Target, a biofilm development regulator of the YmgB/AriR family from Erwiniaceae: MPQTRVGPALQNYLDSPDEQYATEAAIIGSIVRKLVATTGHVNNRAIILALVNELESKNNPIHQDVLRNCLQIVVGHTPDENN

Starting antibody Fv: VH: EVQLQESGPGLVKPGGSLSLSCAASGFTFSYHDMSWVRQTPERGLEWVAYIRRTGSTYYAPSTVKGRFTVSRDNAKNTLYLQMNSLTSEDTAVYYCAAEDPKAPGRLAYWGQGTLVTVSS VL: DIQMTQSPASLSASVGDRVTITCRASENVILLLAWYQQKPGKSPKLLVYNADKLEEGVPSRFSGSGSGTDFSLTISSLQPEDFATYYCQHGLFDNMTFGSGTKLEIK

This is the structural model for those sequences.
């Protein structure tokens, strides 16, 4: 069965994010809510896919930096499975 | 025309140090995250270091272990790699590469490569 | 750490052949698989990104596919300029890993 929720490490980060990354945490939270509303489930892989797709459409350098920060946060809180 | 040009080849003894540079032209250097990638026939391509356009740095942990420092000067359109405590395992062709701002992990522009030889 | 294993290590083929090169990751990877072409004495050139998206200017005879741990690059009708070494690459930021390479030679 595919995972239907945010991984524990990422969820714990989003519950108490670093102050300097509050904007990024809010964007990640917004993506989580959107995925749940549209597909009924979410996992870290789906969040990463959504961020990558959103980044492809952004031309503003500040928005690109924020989205890249979001990706680094999600990837960094996504532990390797079965390894 | 997009160009990335690494500094010329280097020969250094084991335990020595070498500084590489990579001059960029034909694109807005300050918009691109940059990487150093090295290559040998035996090990193929190996990522070495990554620097965000904002200055944050990241290193391959098993390969460089505190010996290498990546930096950039956006005003001079130049990427740098300081390599210390070199061993024969560091002998390789070193490439600088630019990441597409919209596609993380995609190395869209590559330099010509420069040979670093670590030999007694 | 994720390892990338390419198959075959080398391959001989004729102009006009359909060629498929595979790349297997040691763990599930997420979309950020790229393919590079490298000709002797030259630097790598990006062909495919995000597993199946063709880089601008790359001929349409190249295509990528796959997901999870298994990915492939296909050249539908091999041309003389396609003889090179091909590398897959997985990575995001500080976790970039290249495959071992596949050398494609003319028969």
């Amino acid at each position: 069965m595919p995972q239907t929720r945010v991984g524990p490490a990422l969820q714990n980060y989003l519950d108490s994010p670093d102050e300097q990354y509050a904007t990024e945490a809010a964007i990640i939270g917004s993506i989580v809510r959107k995925l749940v509303a549209t597909t009924g489930h979410v996992n870290n892989r789906a969040i990463i896919l959504a961020l990558v797709n959103e980044l492809e459409s952004k031309n503003n350098p500040i928005h690109q930096d924020v989205l890249r920060n979001c990706l680094q946060i999600v990837v960094g809180h996504t532990p390797d499975e079965n390894n | 025309e997009v160009q990335l040009q690494e500094s010329g080849p280097g020969l250094v003894k084991p335990g020595g140090s070498l500084s590489l540079s990579c001059a960029a032209s034909g694109f807005t250097f300050s918009y691109h995250d940059m990487s150093w990638v090295r290559q040998t026939p035996e090990r193929g391509l190996e990522w070495v270091a990554y620097i965000r356009r904002t200055g944050s740095t990241y290193y391959a942990p098993s390969t460089v272990k505190g010996r290498f420092t990546v930096s950039r000067d956006n005003a001079k359109n130049t990427l740098y790699l300081q390599m210390n405590s070199l061993t024969s395992e560091d002998t390789a062709v070193y490439y600088c590469a630019a990441e597409d701002p919209k596609a993380p992990g995609r190395l869209a522009y590559w330099g010509q490569g420069t040979l670093v030889t670590v030999s007694s | 750490d994720i390892q990338m294993t390419q198959s075959p290590a080398s391959l001989s083929a004729s102009v006009g052949d359909r060629v498929t090169i595979t790349c297997r990751a040691s763990e599930n990877v997420i979309l950020l698989l790229a393919w590079y072409q490298q000709k002797p004495g030259k630097s790598p050139k990006l062909l495919v990104y995000n597993a199946d998206k063709l880089e601008e200017g790359v001929p349409s005879r190249f295509s990528g596919s796959g997901s999870g741990t298994d990915f492939s690059l296909t050249i539908s009708s091999l041309q003389p300029e396609d003889f090179a070494t091909y590398y897959c690459q997985h990575g995001l930021f500080d976790n970039m890993t290249f495959g071992s390479g596949t050398k494609l030679e003319i028969k």

The site was mostly helical. Target Arg68 formed salt bridges with heavy-chain Asp33 and Glu99, target Asp65 paired with arginines in CDR-H2, and the light chain reached target Arg45, Val52 and Glu56. Numbering is sequential along each chain. All structures and binding effects here were computed and would need confirming by experiment.

The first candidate carried light-chain N28Y in CDR-L1, where asparagine had grazed target Arg45. The modelled interaction got weaker. Tyrosine packed against that arginine, but heavy-chain Lys102 lost its packing on target Asn59, suggesting that the ring was accommodated at a cost elsewhere.

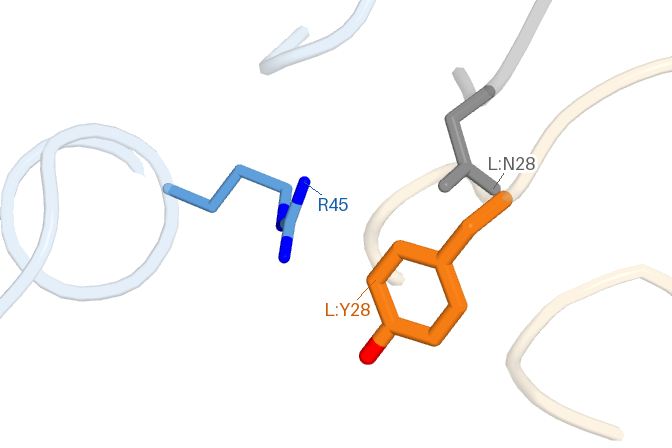
Light-chain N28Y beside target Arg45, with the old side chain gray, the new one orange and target residues blue. The close-ups each come from a single predicted structure, whose polar contacts are dashed; the text counts only contacts that most of the models share.

Light-chain I30E replaced a CDR-L1 isoleucine that rested against target Arg45. This greatly weakened the modelled interaction, and no reliable pose emerged. Although glutamate can pair with arginine, the nearby target Ile48 and Leu49 probably favored a nonpolar neighbor.

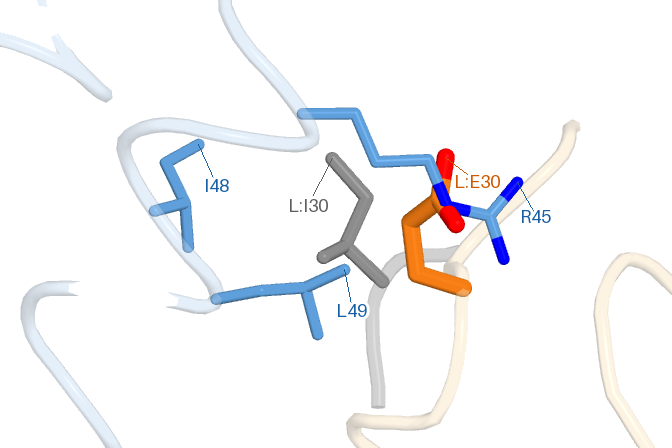
Light-chain I30E laid onto the parent's pose, with target Arg45, Ile48 and Leu49.

Heavy-chain E99G removed the CDR-H3 side chain that formed a salt bridge with target Arg68. The modelled interaction became much weaker. The complex could not be placed confidently, plausibly because glycine both removed a charge partner and loosened the loop.

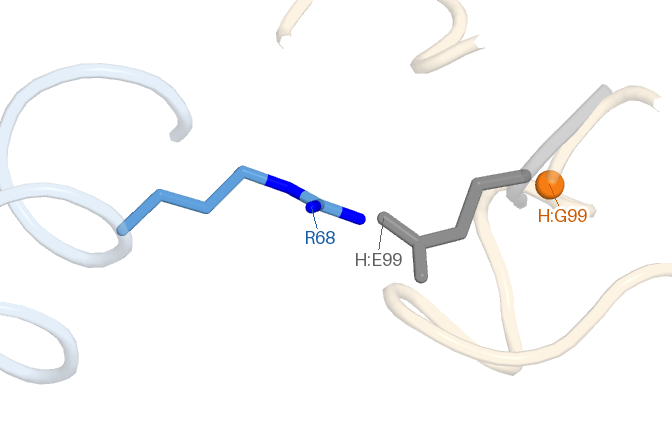
Heavy-chain E99G laid onto the parent's pose, with target Arg68.

Light-chain I30V/F93M changed the isoleucine against target Arg45 and a CDR-L3 phenylalanine against target Arg68, Leu71 and Gln72. The modelled interaction got stronger, and this became the parent sequence. Valine packed on target Ile48, while methionine retained target Arg68 and Gln72. The heavy-chain Ala103 backbone gained a hydrogen bond to target Arg68, though heavy-chain Arg52 lost its bond to target Gln72 and light-chain Lys53 its salt bridge to target Glu56. Better nonpolar fit may explain the gain, but neither mutation was tested alone.

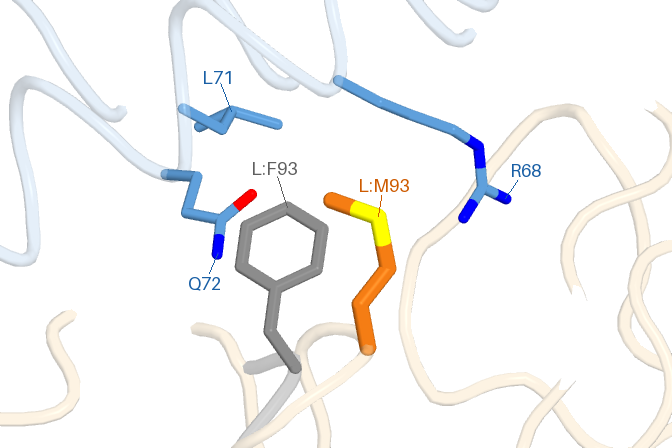
Light-chain F93M with target Arg68, Leu71 and Gln72.

The next candidate combined heavy-chain R52S with light-chain N28R. The CDR-H2 arginine had bonded to target Asp65 and Asn69, while the asparagine had skimmed target Arg45 and Asp80. A far weaker modelled interaction followed, with no dependable pose. Losing the arginine's bonds was a likely cause, though this pair could not separate the effects.

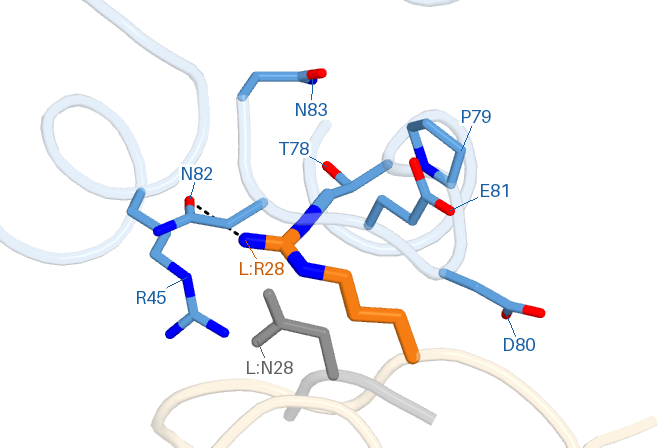
Light-chain N28R with target Arg45 and the stretch from Thr78 to Asn83.

Heavy-chain R52Q exchanged the same arginine, with its bonds to target Asp65 and Asn69, for a neutral amide. The modelled interaction weakened. Glutamine only brushed target Asn69, and the backbones of heavy-chain Asp100 and Ala103 released target Arg68. Arginine's reach may therefore have helped seat the neighboring loop too.

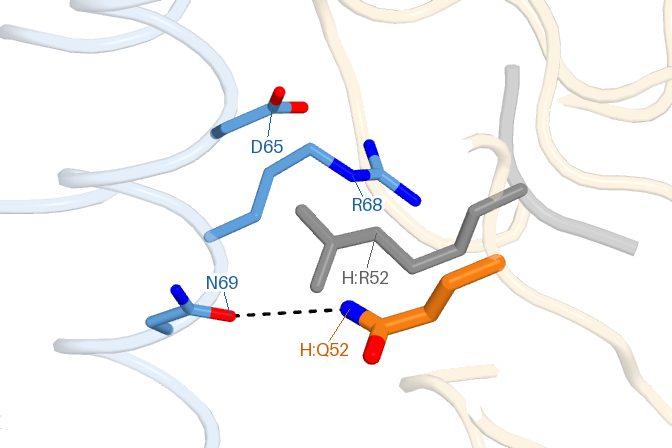
Heavy-chain R52Q with target Asp65, Arg68 and Asn69.

Heavy-chain Y50M replaced a CDR-H2 tyrosine in marginal contact with target Arg68. The modelled interaction was much weaker and the pose uncertain. So slight a contact hardly explained this; the ring may have supported the surrounding loops.

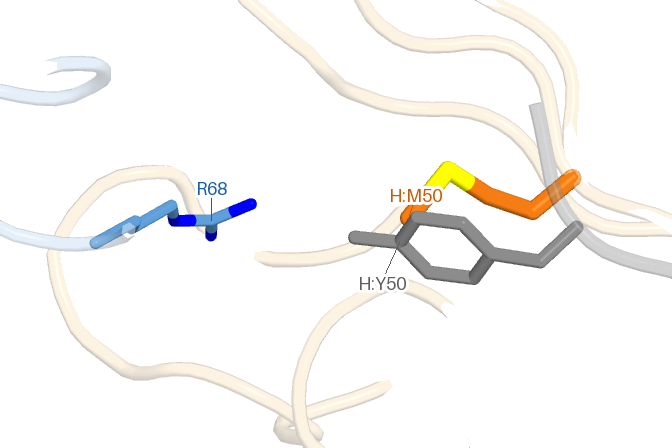
Heavy-chain Y50M with target Arg68.

Heavy-chain T54A/P104S altered a CDR-H2 threonine at the edge of target Asp65 and a CDR-H3 proline packed against target Leu55. Together they weakened the modelled interaction sharply, leaving no trustworthy pose. Proline's rigidity and nonpolar surface may have mattered, but neither mutation was isolated.

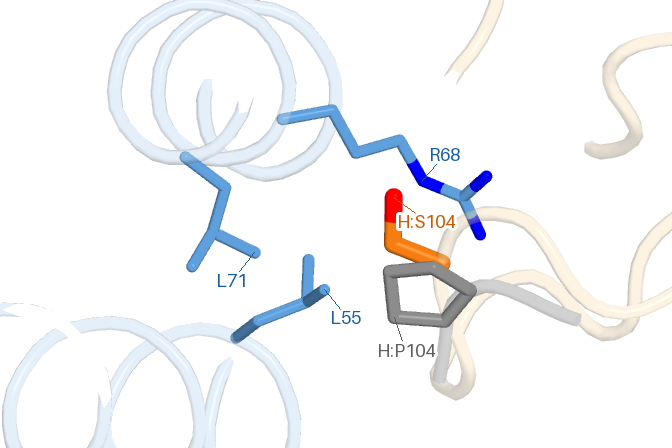
Heavy-chain P104S with target Leu55, Arg68 and Leu71.

In CDR-L1, light-chain L32P replaced a leucine that lightly touched target Val52. The modelled interaction got far weaker. Proline made no lasting target contact, and light-chain Leu92 came away from target Val75, although polar bonds to target Glu56 and Gln72 appeared elsewhere. Proline probably distorted the loop and the nonpolar surface around it.

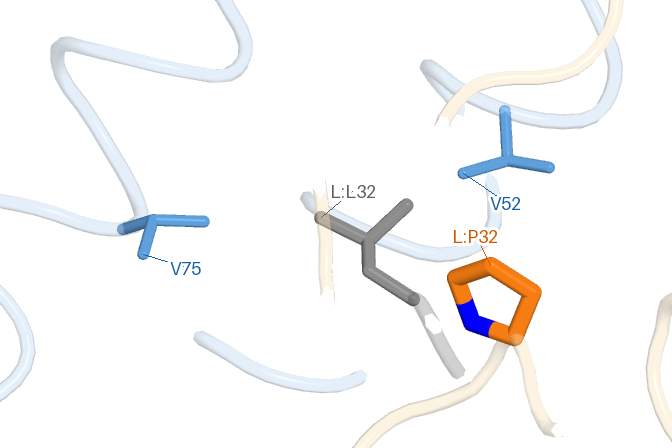
Light-chain L32P with target Val52 and Val75.

Light-chain K53N shortened and neutralized a CDR-L2 lysine that now only grazed target Glu56. The result was a much weaker modelled interaction without a settled pose. Direct contacts offered little explanation, though longer-range attraction to the glutamate may have counted.

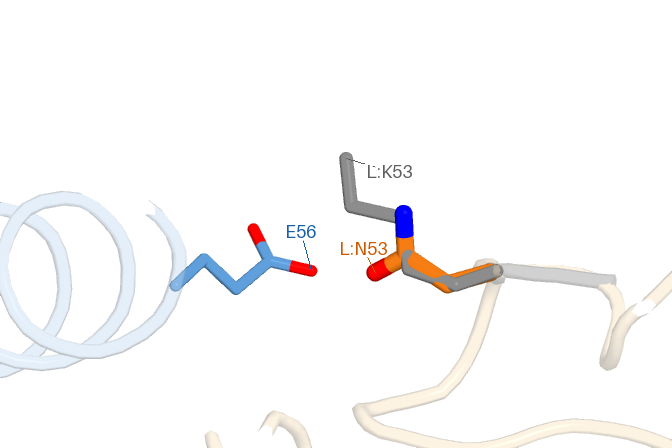
Light-chain K53N laid onto the parent's pose, with target Glu56.

Heavy-chain R53Y replaced the CDR-H2 arginine that hydrogen-bonded to target Pro61 and Gln64 and formed a salt bridge with target Asp65. The modelled interaction weakened greatly. Tyrosine kept the bond to the proline's backbone but merely packed against the aspartate, and light-chain Met93 and heavy-chain Ala103 lost their hold on target Arg68. A neutral ring apparently could not stand in for arginine's charge and hydrogen bonding.

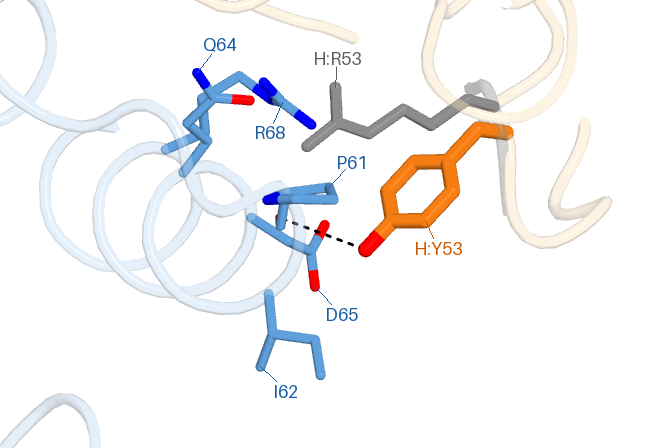
Heavy-chain R53Y with target Pro61, Gln64, Asp65 and Arg68.

Light-chain Y49Q changed a framework tyrosine on the fringe of target Glu56. The modelled interaction came out far weaker, with no clear placement. That faint contact did not account for the loss; the ring perhaps braced the binding loops.

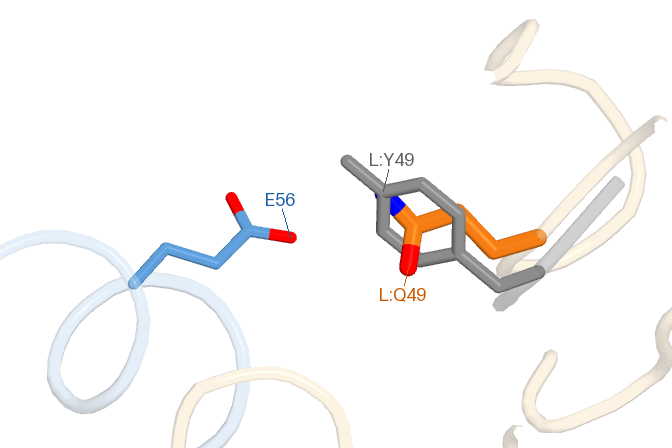
Light-chain Y49Q with target Glu56.

Heavy-chain Y50K was paired with light-chain D94T in CDR-L3, at positions that had brushed target Arg68 and Gln72, respectively. The modelled interaction got weaker. Lysine found no stable target partner and threonine stayed peripheral. The light chain gained backbone bonds to target Gln72 and Asp80, but the CDR-H2 arginines lost hydrogen bonds to target Pro61, Gln64 and Asp65. Losing the tyrosine ring could again have contributed, as could positive charge near target Arg68.

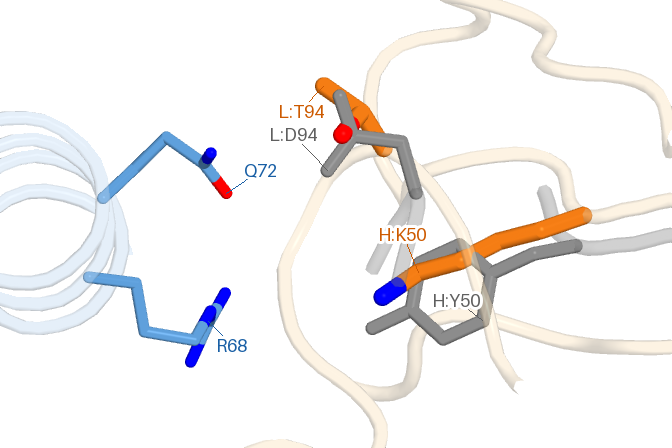
Light-chain D94T and heavy-chain Y50K with target Arg68 and Gln72.

Heavy-chain R52S was then tried alone, removing the arginine that held target Asp65 and Asn69. The modelled interaction became far weaker, and the pose was unresolved. This mutation was thus sufficient for a loss like that of the earlier pair. Serine, shorter even than glutamine, presumably could not reach these partners.

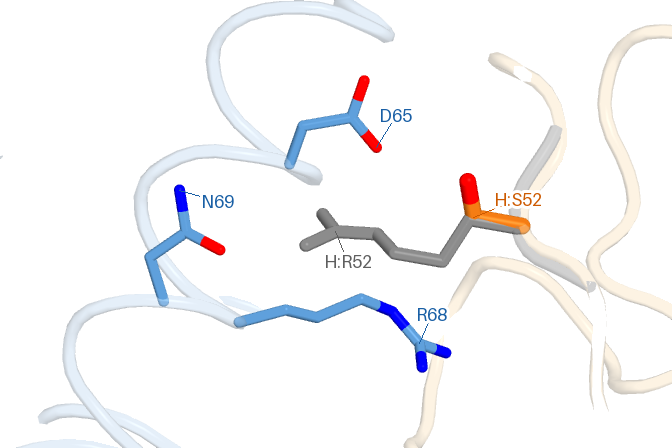
Heavy-chain R52S laid onto the parent's pose, with target Asp65, Arg68 and Asn69.

Heavy-chain D100Q neutralized a CDR-H3 residue that bonded to target Arg68 through its backbone. The modelled interaction strengthened, and the mutation joined the parent sequence. Glutamine kept that bond and light-chain Lys53 packed against target Glu56, while heavy-chain Arg52 lost its salt bridge and heavy-chain Ala103 its backbone bond. These contacts did not clearly explain the gain, but less negative charge may have suited a site bearing several acidic residues.

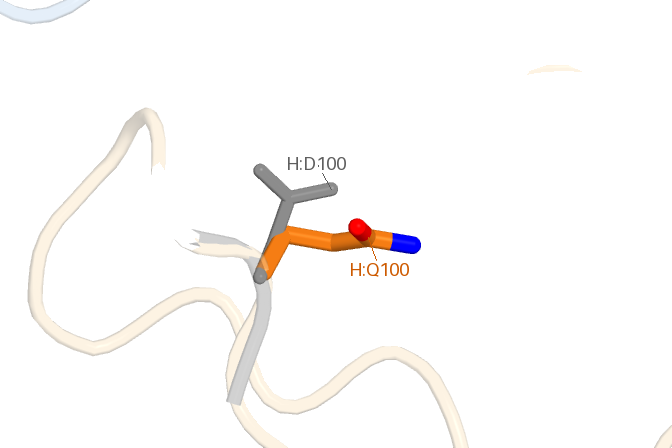
Heavy-chain D100Q, with no target residue near enough to be drawn.

Light-chain L31V shortened a CDR-L1 leucine lying against target Leu49 and Val52. This gave a stronger modelled interaction and was carried forward. Valine kept both partners, although light-chain Lys53 no longer packed on target Glu56. The compact, branched side chain probably fitted this nonpolar patch more comfortably.

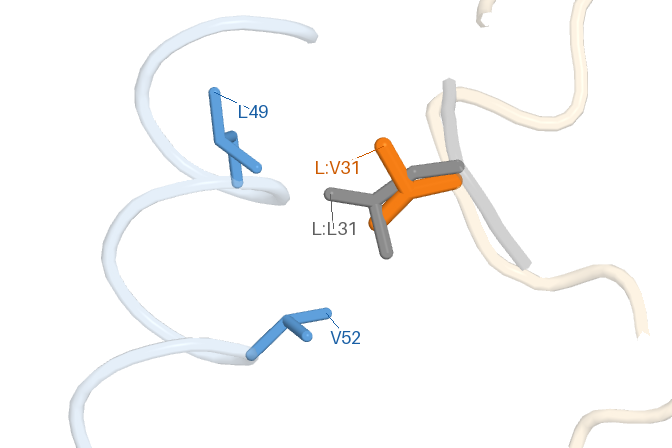
Light-chain L31V with target Leu49 and Val52.

Heavy-chain Y58V replaced a CDR-H2 tyrosine that both hydrogen-bonded to and leaned on target Gln72. The modelled interaction grew weaker. Valine made no persistent target contact, likely for want of length and a hydroxyl. New packing appeared on target Pro61 and Asp65, but heavy-chain Tyr50 and Arg53 lost hydrogen bonds.

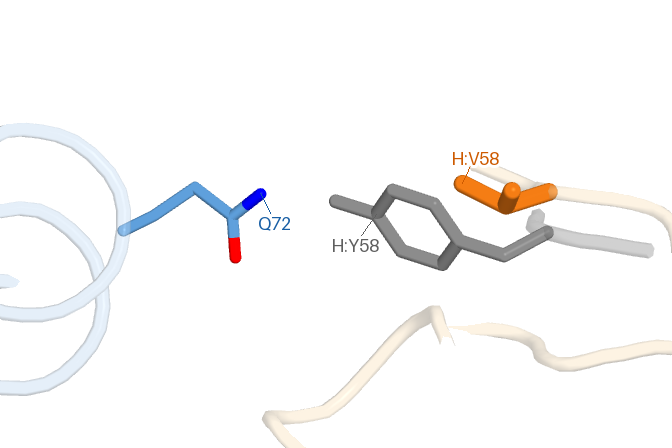
Heavy-chain Y58V with target Gln72.

Heavy-chain A103S added a hydroxyl to a CDR-H3 alanine that skimmed target Leu55 and Arg68. The modelled interaction was essentially unchanged, so the parent sequence stayed. Serine made only glancing contact with those residues and target Glu56, suggesting that the hydroxyl had room but no useful partner.

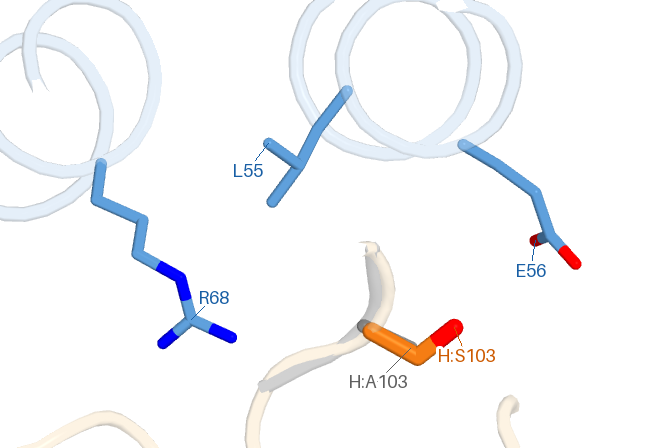
Heavy-chain A103S with target Leu55, Glu56 and Arg68.

The best design combined light-chain I30V/L31V/F93M with heavy-chain D100Q. Its modelled interaction was far stronger than that of the starting antibody, and its interface was confidently predicted.

Final sequence: VH: EVQLQESGPGLVKPGGSLSLSCAASGFTFSYHDMSWVRQTPERGLEWVAYIRRTGSTYYAPSTVKGRFTVSRDNAKNTLYLQMNSLTSEDTAVYYCAAEQPKAPGRLAYWGQGTLVTVSS VL: DIQMTQSPASLSASVGDRVTITCRASENVVVLLAWYQQKPGKSPKLLVYNADKLEEGVPSRFSGSGSGTDFSLTISSLQPEDFATYYCQHGLMDNMTFGSGTKLEIK

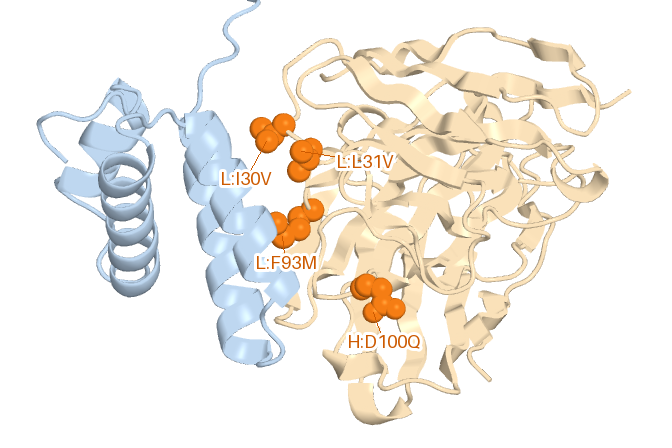
The final complex, with the target pale blue, the binder pale orange and side chains that differ from the start as orange spheres.

The predictions favored surrounding target Arg68 with acids and hydrogen-bond acceptors: heavy-chain Asp33, Glu99 and Tyr50, and the backbones of heavy-chain Gln100 and Pro101. At heavy-chain position 100, neutral glutamine was preferred to aspartate. The target's Pro61-to-Asn69 stretch called for long hydrogen-bond donors, heavy-chain Arg52 and Arg53, and target Gln72 for the ring and hydroxyl of heavy-chain Tyr58.

On the nonpolar side, the predictions favored compact light-chain Val30 and Val31, alongside light-chain Leu32, over target Ile48, Leu49 and Val52. Light-chain Leu92 covered target Leu71 and Val75, light-chain Met93 lay against target Arg68 and Gln72, and heavy-chain Pro104 met target Leu55. The models argued against an acid or proline in the nonpolar part of CDR-L1, against replacing the CDR-H2 arginines, and against treating heavy-chain Tyr50 or light-chain Tyr49 and Lys53 as expendable because their contacts looked slight.